The target is a bacterial protein containing a DUF2200 domain. Its binding site is mostly helical, with contributions from neighbouring loops, and mixes hydrophobic side chains with charged ones.

Target sequence: MTKKPALYILKRKGFIEVKNMASTERVKQMKFETVYPLYLAKVEKKGRIKEELDEVLTWLTGYTNPSQLTGSLGQLIENQPFNDNAPLITGVICGVRVEEIEDNFMKKLRYMDKVVDELAKGKSVEKIKRSPL

The binder is a 65-residue miniprotein of two helices joined by a loop.

Starting sequence: SELEELREAFRFAARDRDFLVERMEWFPKGGGDLPPEFVKEFREIMKETERAYRRLKRLLREASQ

A model of the two together, with the target as the first chain:
Amino acid sequence: MTKKPALYILKRKGFIEVKNMASTERVKQMKFETVYPLYLAKVEKKGRIKEELDEVLTWLTGYTNPSQLTGSLGQLIENQPFNDNAPLITGVICGVRVEEIEDNFMKKLRYMDKVVDELAKGKSVEKIKRSPL
Amino acid sequence: SELEELREAFRFAARDRDFLVERMEWFPKGGGDLPPEFVKEFREIMKETERAYRRLKRLLREASQ
Repeated sequence: MTKKPALYILKRKGFIEVKNMASTERVKQMKFETVYPLYLAKVEKKGRIKEELDEVLTWLTGYTNPSQLTGSLGQLIENQPFNDNAPLITGVICGVRVEEIEDNFMKKLRYMDKVVDELAKGKSVEKIKRSPL
Repeated sequence: SELEELREAFRFAARDRDFLVERMEWFPKGGGDLPPEFVKEFREIMKETERAYRRLKRLLREASQ
């Protein structure tokens, strides 16, 4: 028996590789409305409010009104540019350094995760909304 | 090859599963039920992962003859 079942290899590597791998069409088709309540619950548990969450996400995604944060993740992330200062977002989220992510869709999704995490950790909205000075 | 295509399909399905598990872990304890749309998406990805796994197992079994 010279071949091992690929399943053992895939299961062993799945979690770490998944965090760095390219996005799939299913993730892009997921509605933002399935993700947003999880973000809201996370920040509210830490004493932040919906308006702060909406402000940082609206700034990041390049929209002007929180009501525009709808549709699929693919539509939200790919249909218009993120804020020009989004690349100033660096550091670790979910075990990976955001600036090292190669896939643009996943990098932008991790920008969203990063700003939500920073809000939950008490960072001010002004500091989260990066500017070059 | 068909086997390599199935390996990639399984990797993508597992990636989607782990993405949703990661999202679920953001939901705070005592926050109530998970959103219904999230549960629906998680179930669909689990079905796709299971389907891809069964096909991969079948092809690996056939290749080991």

Each round alters the reference, the best binder so far, and changes carry forward only when the variant outranks it. All structures and binding effects here are computed estimates that would need confirming by experiment.

## Round 1: Positions 7 and 22

The p.Arg7Leu + p.Glu22Gln variant shows poorer predicted binding than the start, which remains the reference. Both changes remove a charge from helix 1. Neither design can be placed reliably on the target, so contacts cannot explain the difference.

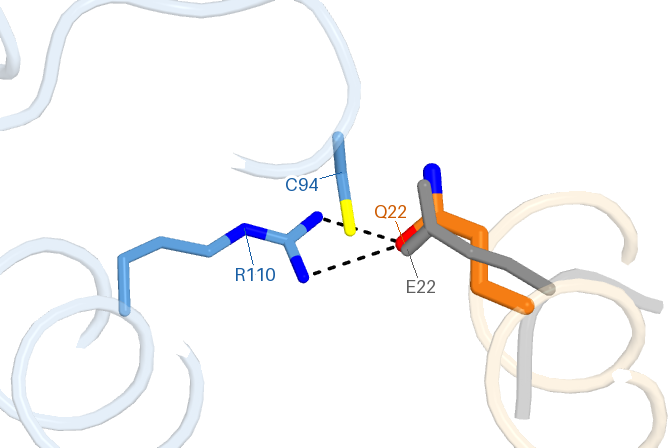
The p.Glu22Gln change near target Cys94 and Arg110, with the old binder laid onto the new pose, the old side chain gray, the new one orange and target residues blue. Dashes in these pictures mark polar contacts in a single prediction; the discussion ignores those that don't recur across predictions.

## Round 2: Position 15

The p.Arg15Tyr variant's modelled engagement with the target likely intensifies, and it becomes the reference. The binder now adopts a defined pose, with Tyr15 of helix 1 against target Ile16. An aromatic ring suits that hydrophobic neighbour and may help settle this particular arrangement.

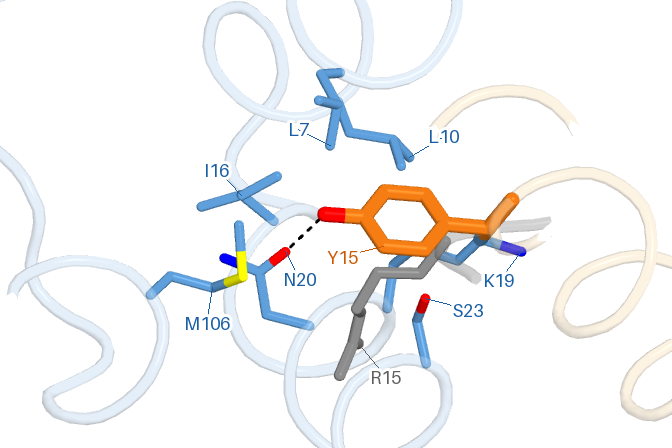
The p.Arg15Tyr change, with target Leu7, Leu10, Ile16 and Lys19.

## Round 3: Positions 23 and 55

The p.Arg23Trp + p.Arg55Glu variant is predicted to bind about as strongly as the reference and is set aside. In helix 1, Arg23 forms a salt bridge with target Asp113 but lies near the like charge of target Arg110. Trp23 hydrogen-bonds to the same aspartate and adds packing against target Val27, Met30, Val35 and Leu109. Position 55, in helix 2, has no steady partner in either form. The pose shifts and binder Phe19 and Leu20 lose target Met30, which may offset the new packing.

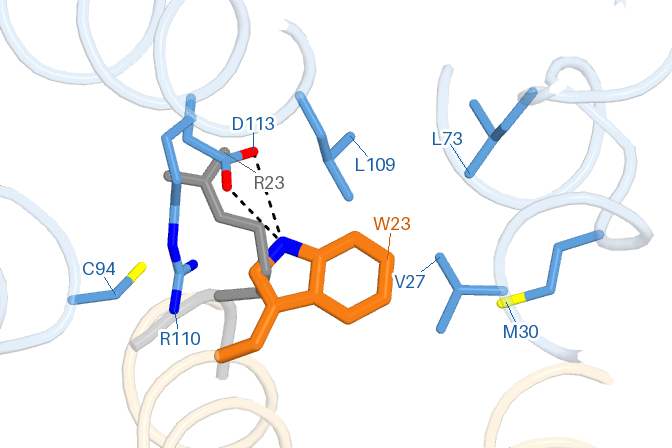
The p.Arg23Trp change in the new pose, with target Val27, Met30, Arg110 and Asp113.

## Round 4: Positions 15, 22 and 25

As a result of p.Tyr15Arg + p.Glu22Arg + p.Glu25Ala, predicted affinity roughly holds, and the reference stays. Position 15 loses target Ile16. Position 22 gives up a salt bridge to target Arg110 but keeps target Cys94 and adds Gly95. Position 25, also in helix 1, makes no lasting contact. The pose differs, obscuring individual effects, but Tyr15 appears dispensable in this combination.

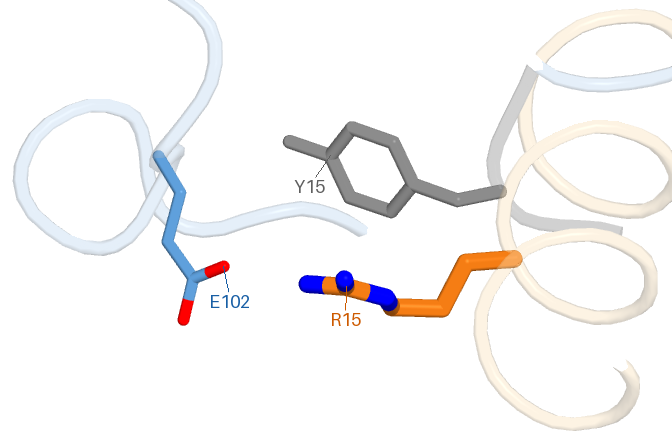
The p.Tyr15Arg change in the new pose, with target Glu102.

## Round 5: Positions 12, 26 and 28

For p.Phe12Asp + p.Trp26Val + p.Pro28Gln, the prediction flags a possible affinity loss. The variant has no reliable pose and is dropped. In the reference, Trp26 of helix 1 nestles among target Tyr39, Lys42, Ile93, Cys94, Asp113 and Val116. Loop residue Pro28 meets target Ala41, Lys42 and Lys45, while Phe12 has no steady partner. Valine cannot fill the space of a tryptophan, a plausible cause that this round does not isolate.

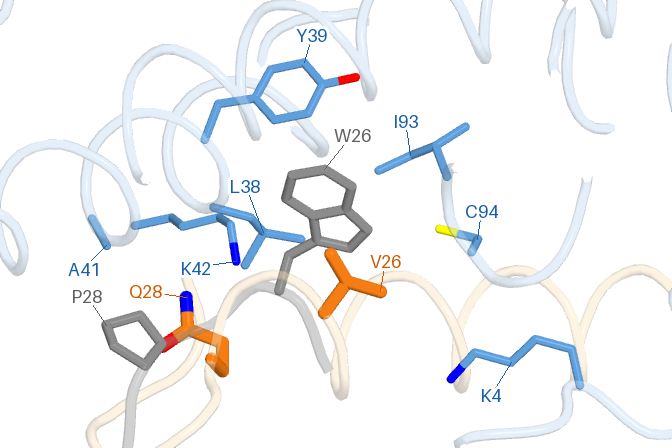
The p.Trp26Val + p.Pro28Gln changes laid onto the reference pose, with target Tyr39, Ala41, Lys42 and Ile93.

## Round 6: Positions 12, 19 and 38

The p.Phe12Ile + p.Phe19Val + p.Phe38Tyr variant shows far poorer predicted binding and is discarded. In the reference, Phe19 of helix 1 covers target Val27, Met30, Met106 and Leu109, and Phe38 of helix 2 rests on target Thr34 and Leu38. Position 12 has no regular contact to lose. Shrinking one hydrophobic anchor and adding a hydroxyl to another may explain why no dependable pose remains.

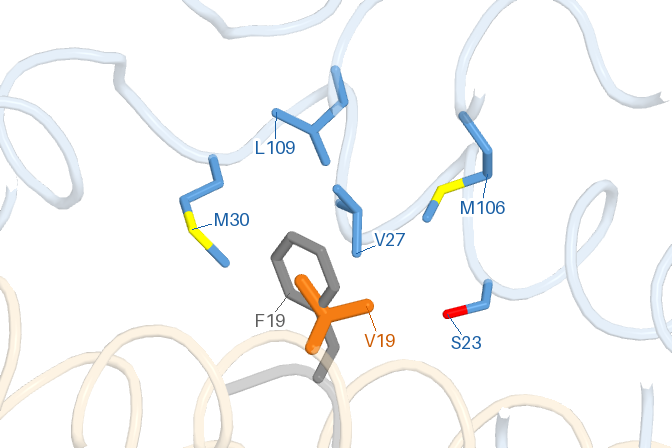
The p.Phe19Val change laid onto the reference pose, with target Val27, Met30, Met106 and Leu109.

## Round 7: Positions 22, 23 and 26

The p.Glu22Asn + p.Arg23Tyr + p.Trp26Tyr variant's modelled engagement likely fades sharply, so the reference stands. Neutral residues at 22 and 23 cannot keep the salt bridges to target Arg110 and Asp113, and tyrosine offers less ring surface than Trp26. The variant's placement is uncertain, and any of the three changes could contribute.

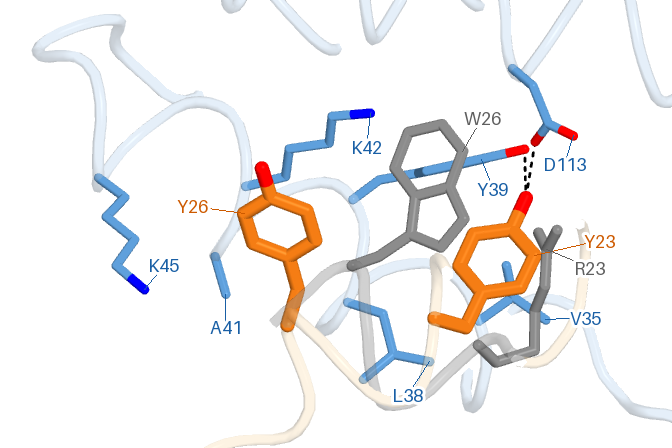
The p.Arg23Tyr + p.Trp26Tyr changes, with target Val35, Tyr39, Lys42 and Asp113.

## Round 8: Positions 22 and 23

The p.Glu22Ser + p.Arg23Trp variant is predicted to bind more strongly and becomes the reference. In a different pose, Ser22 still touches target Cys94 and replaces the salt bridge to target Arg110 with a hydrogen bond. Trp23 again lies against target Val27, Met30, Val35 and Leu109 while hydrogen-bonding to Asp113. Its indole, a large nonpolar ring system with one NH donor, suits a hydrophobic patch edged by an acid. Since the same tryptophan brings no net gain in round 3, the benefit seems to depend on the accompanying change.

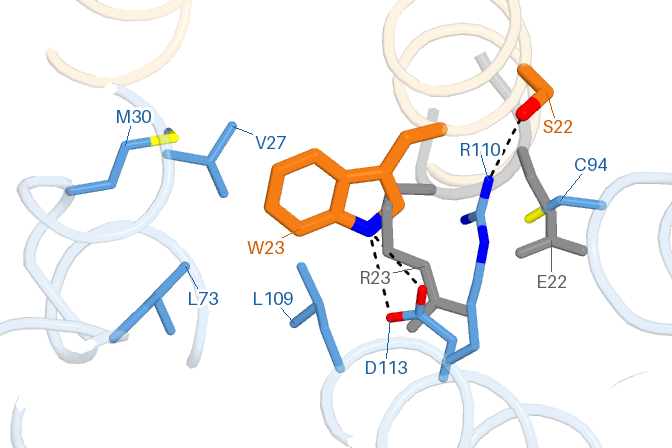
The p.Glu22Ser + p.Arg23Trp changes in the new pose, with target Met30, Cys94, Arg110 and Asp113.

## Round 9: Positions 19, 26 and 63

As a result of p.Phe19Ser + p.Trp26Val + p.Ala63Trp, predicted affinity decreases greatly, and the variant is dropped. In the reference, Phe19 contacts target Met106, Leu109 and Arg110, and Trp26 supplements its packing with a hydrogen bond to target Asp117. Ala63, near the end of helix 2, has no steady contact. Removing both rings probably accounts for the loss of a defined pose.

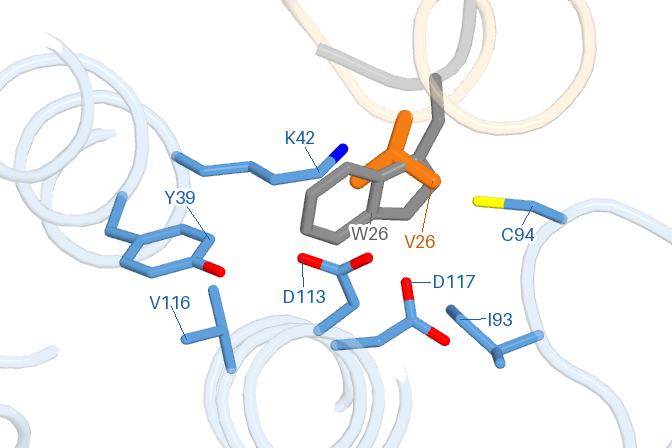
The p.Trp26Val change laid onto the reference pose, with target Tyr39, Ile93, Val116 and Asp117.

## Round 10: Position 22

For p.Ser22Arg, the prediction suggests little effect on affinity, so serine stays. Arg22 loses the hydrogen bond to target Arg110 but bonds to the backbone of target Cys94 and reaches Gly95. Elsewhere, binder Glu48 gains contact with target Arg26. These exchanges appear to balance.

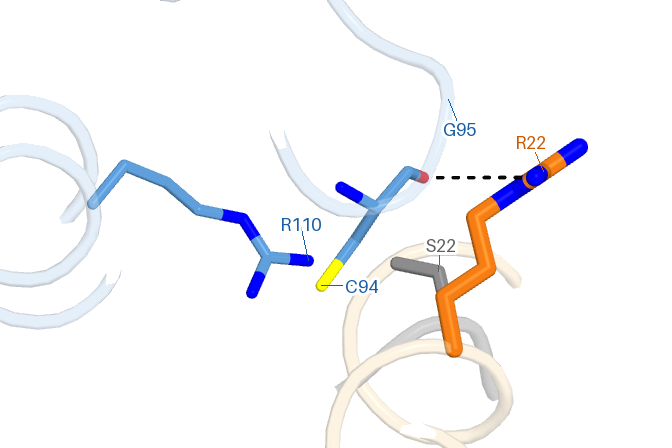
The p.Ser22Arg change, with target Cys94, Gly95 and Arg110.

## Round 11: Position 49

The p.Thr49Ser variant shows essentially unchanged predicted binding and is not retained. Thr49 in helix 2 rests against target Ser23, which the smaller serine only grazes. The missing methyl group seems to contribute little.

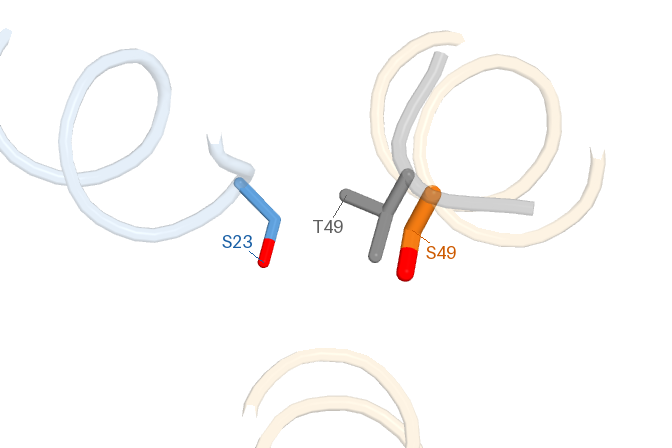
The p.Thr49Ser change, with target Ser23.

## Round 12: Positions 15, 27 and 55

The p.Tyr15Arg + p.Phe27Leu + p.Arg55Glu variant's modelled engagement likely intensifies greatly, making it the reference. By now Tyr15 only brushes target Ile101, whereas Arg15 forms a salt bridge with target Glu102. In the loop, Leu27 preserves the packing against target Leu38 and Tyr39, and the backbone of binder Lys29 gains a hydrogen bond to target Lys42. Glu55 forfeits a salt bridge to target Glu17.

The new charge pair may contribute, although no change is isolated. Arg15 finds no steady partner in round 4, so its value probably depends on the pose that the other residues establish.

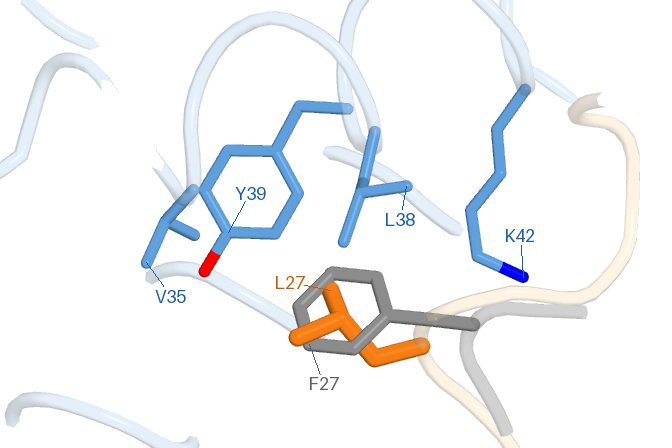
The p.Phe27Leu change, with target Val35, Leu38, Tyr39 and Lys42.

## Round 13: Positions 16, 42 and 56

The p.Asp16Met + p.Phe42Thr + p.Leu56Ala variant is expected to bind less strongly and is set aside. In helix 1, Met16 trades a hydrogen bond to the backbone of target Ser23 for packing against target Met106. In helix 2, Thr42 gains target Met30, and position 56 moves from target Phe15 to Val18. These contacts do not clearly explain the decline, though shrinking two large hydrophobic residues might loosen the binder's own fold.

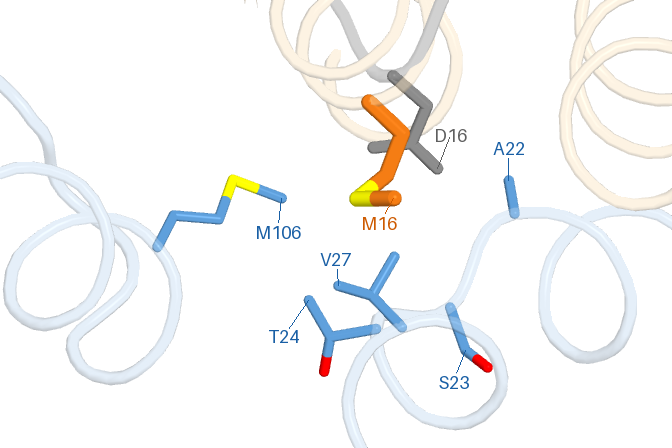
The p.Asp16Met change, with target Ser23, Val27 and Met106.

## Round 14: Positions 23, 31 and 48

As a result of p.Trp23Val + p.Gly31Val + p.Glu48Trp, computed affinity falls steeply. The variant lacks a trustworthy pose and is discarded. Val23 can supply neither tryptophan's broad packing nor its hydrogen bond to target Asp113, and Trp48 in helix 2 cannot keep the salt bridge to target Arg26. Gly31 scarcely meets target Ala41, but replacing it could strain the loop. All three may contribute.

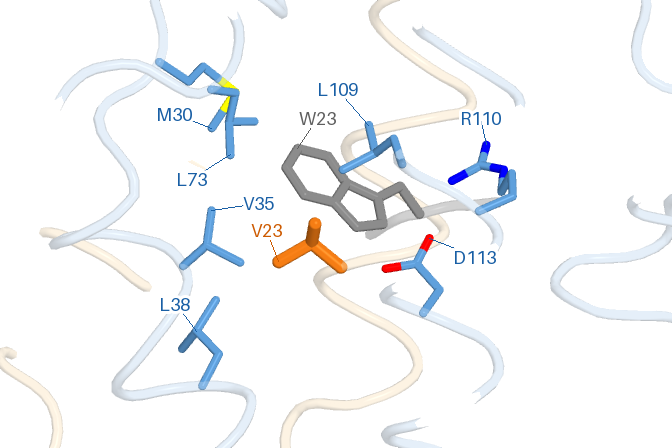
The p.Trp23Val change, with target Met30, Val35, Leu109 and Asp113.

## Round 15: Positions 15, 19 and 30

For p.Arg15Leu + p.Phe19Glu + p.Gly30Ser, the prediction flags a possible large affinity loss, and the reference stays. No clear pose emerges. Leu15 cannot pair with target Glu102, and Glu19 would put a charge against target Met106 and Leu109. Both seem costlier than altering loop residue Gly30, which only skims target Ala41 and Lys45.

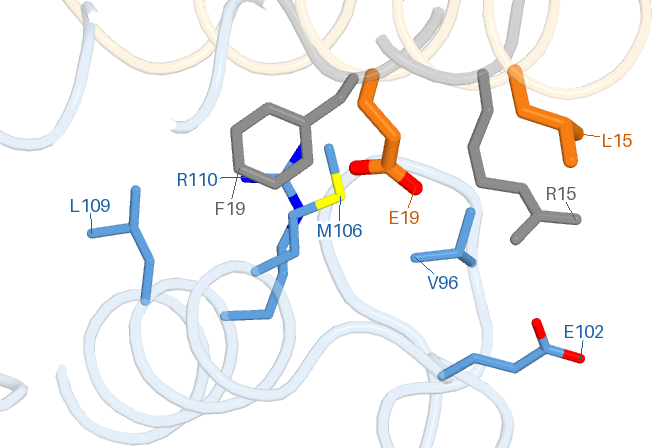
The p.Arg15Leu + p.Phe19Glu changes laid onto the reference pose, with target Glu102, Met106 and Leu109.

## Round 16: Positions 22, 38 and 41

The p.Ser22Phe + p.Phe38Asn + p.Glu41Trp variant shows much poorer predicted binding and is dropped. Phe22 touches target Cys94 and Gly95 but loses serine's hydrogen bonds to target Cys94 and Arg110. Asn38 leaves target Met30 and Leu38 for Thr34. Trp41, in helix 2, extends from target Met30 to Arg26 and Val27. That wider contact apparently fails to compensate for the lost hydrogen bonds and aromatic packing, and its bulk may itself be unhelpful.

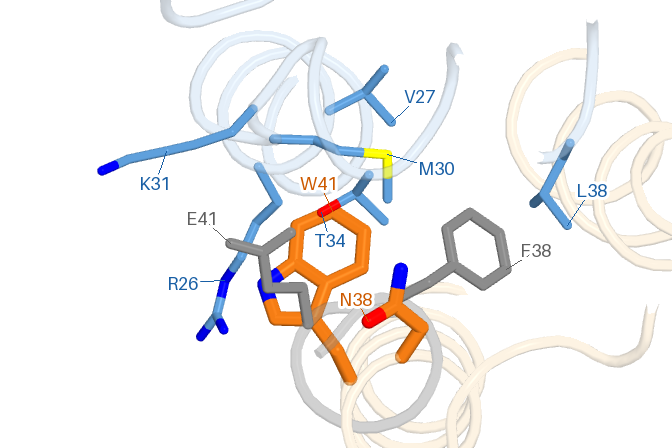
The p.Phe38Asn + p.Glu41Trp changes, with target Arg26, Met30, Thr34 and Leu38.

## Round 17: Positions 16, 30 and 34

The p.Asp16Leu + p.Gly30Glu + p.Leu34Tyr variant's modelled engagement likely intensifies, and it becomes the reference. Leu16 lies against target Ser23 instead of hydrogen-bonding to its backbone. In the loop, Glu30 only grazes target Ala41, and Tyr34 loses leucine's contact with target Leu38. The pose shifts, bringing binder Phe12 onto target Ala22, Ser23 and Asp103. The gain may therefore be indirect, and no single change can be credited.

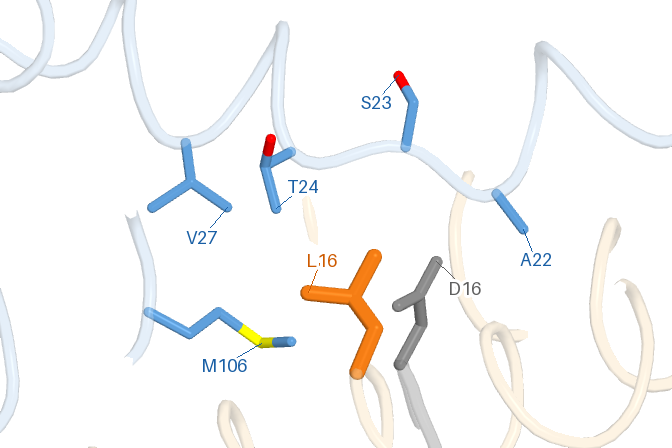
The p.Asp16Leu change, with target Ala22, Ser23 and Met106.

## What the target favors

The round 17 variant is the best of the series, with far better predicted binding than the start and a confidently modelled interface. It carries p.Asp16Leu + p.Glu22Ser + p.Arg23Trp + p.Phe27Leu + p.Gly30Glu + p.Leu34Tyr + p.Arg55Glu.

Final sequence: SELEELREAFRFAARLRDFLVSWMEWLPKEGGDYPPEFVKEFREIMKETERAYRELKRLLREASQ

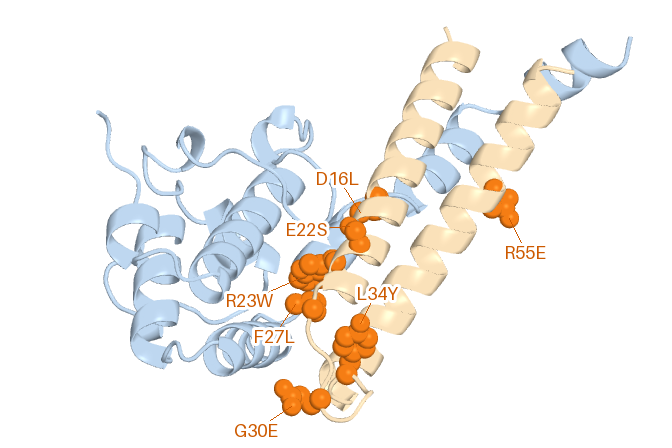
The final complex, with the target pale blue, the binder pale orange and side chains that differ from the start as orange spheres.

The predictions favor a row of large aromatic side chains on binder helix 1. Phe19 covers target Met106 and Leu109. Trp23 meets target Met30, Val35 and Leu109, and Trp26 sits among target Tyr39, Ile93 and Val116, with the two indoles hydrogen-bonding to target Asp113 and Asp117, respectively. Binder Leu27, Pro28 and Phe38 extend the nonpolar surface around target Leu38, while binder Phe12 and Leu16 cover target Ser23.

Around this core, the favored design pairs binder Arg15 with target Glu102 and binder Glu48 with target Arg26. Binder position 22 accepts either serine or arginine, both hydrogen-bond donors, and position 49 either threonine or serine. The main thing to avoid is replacing the aromatic residues at 19, 23, 26 or 38 with smaller or more polar ones: every variant that does so is predicted to bind less well, although each also carries other changes.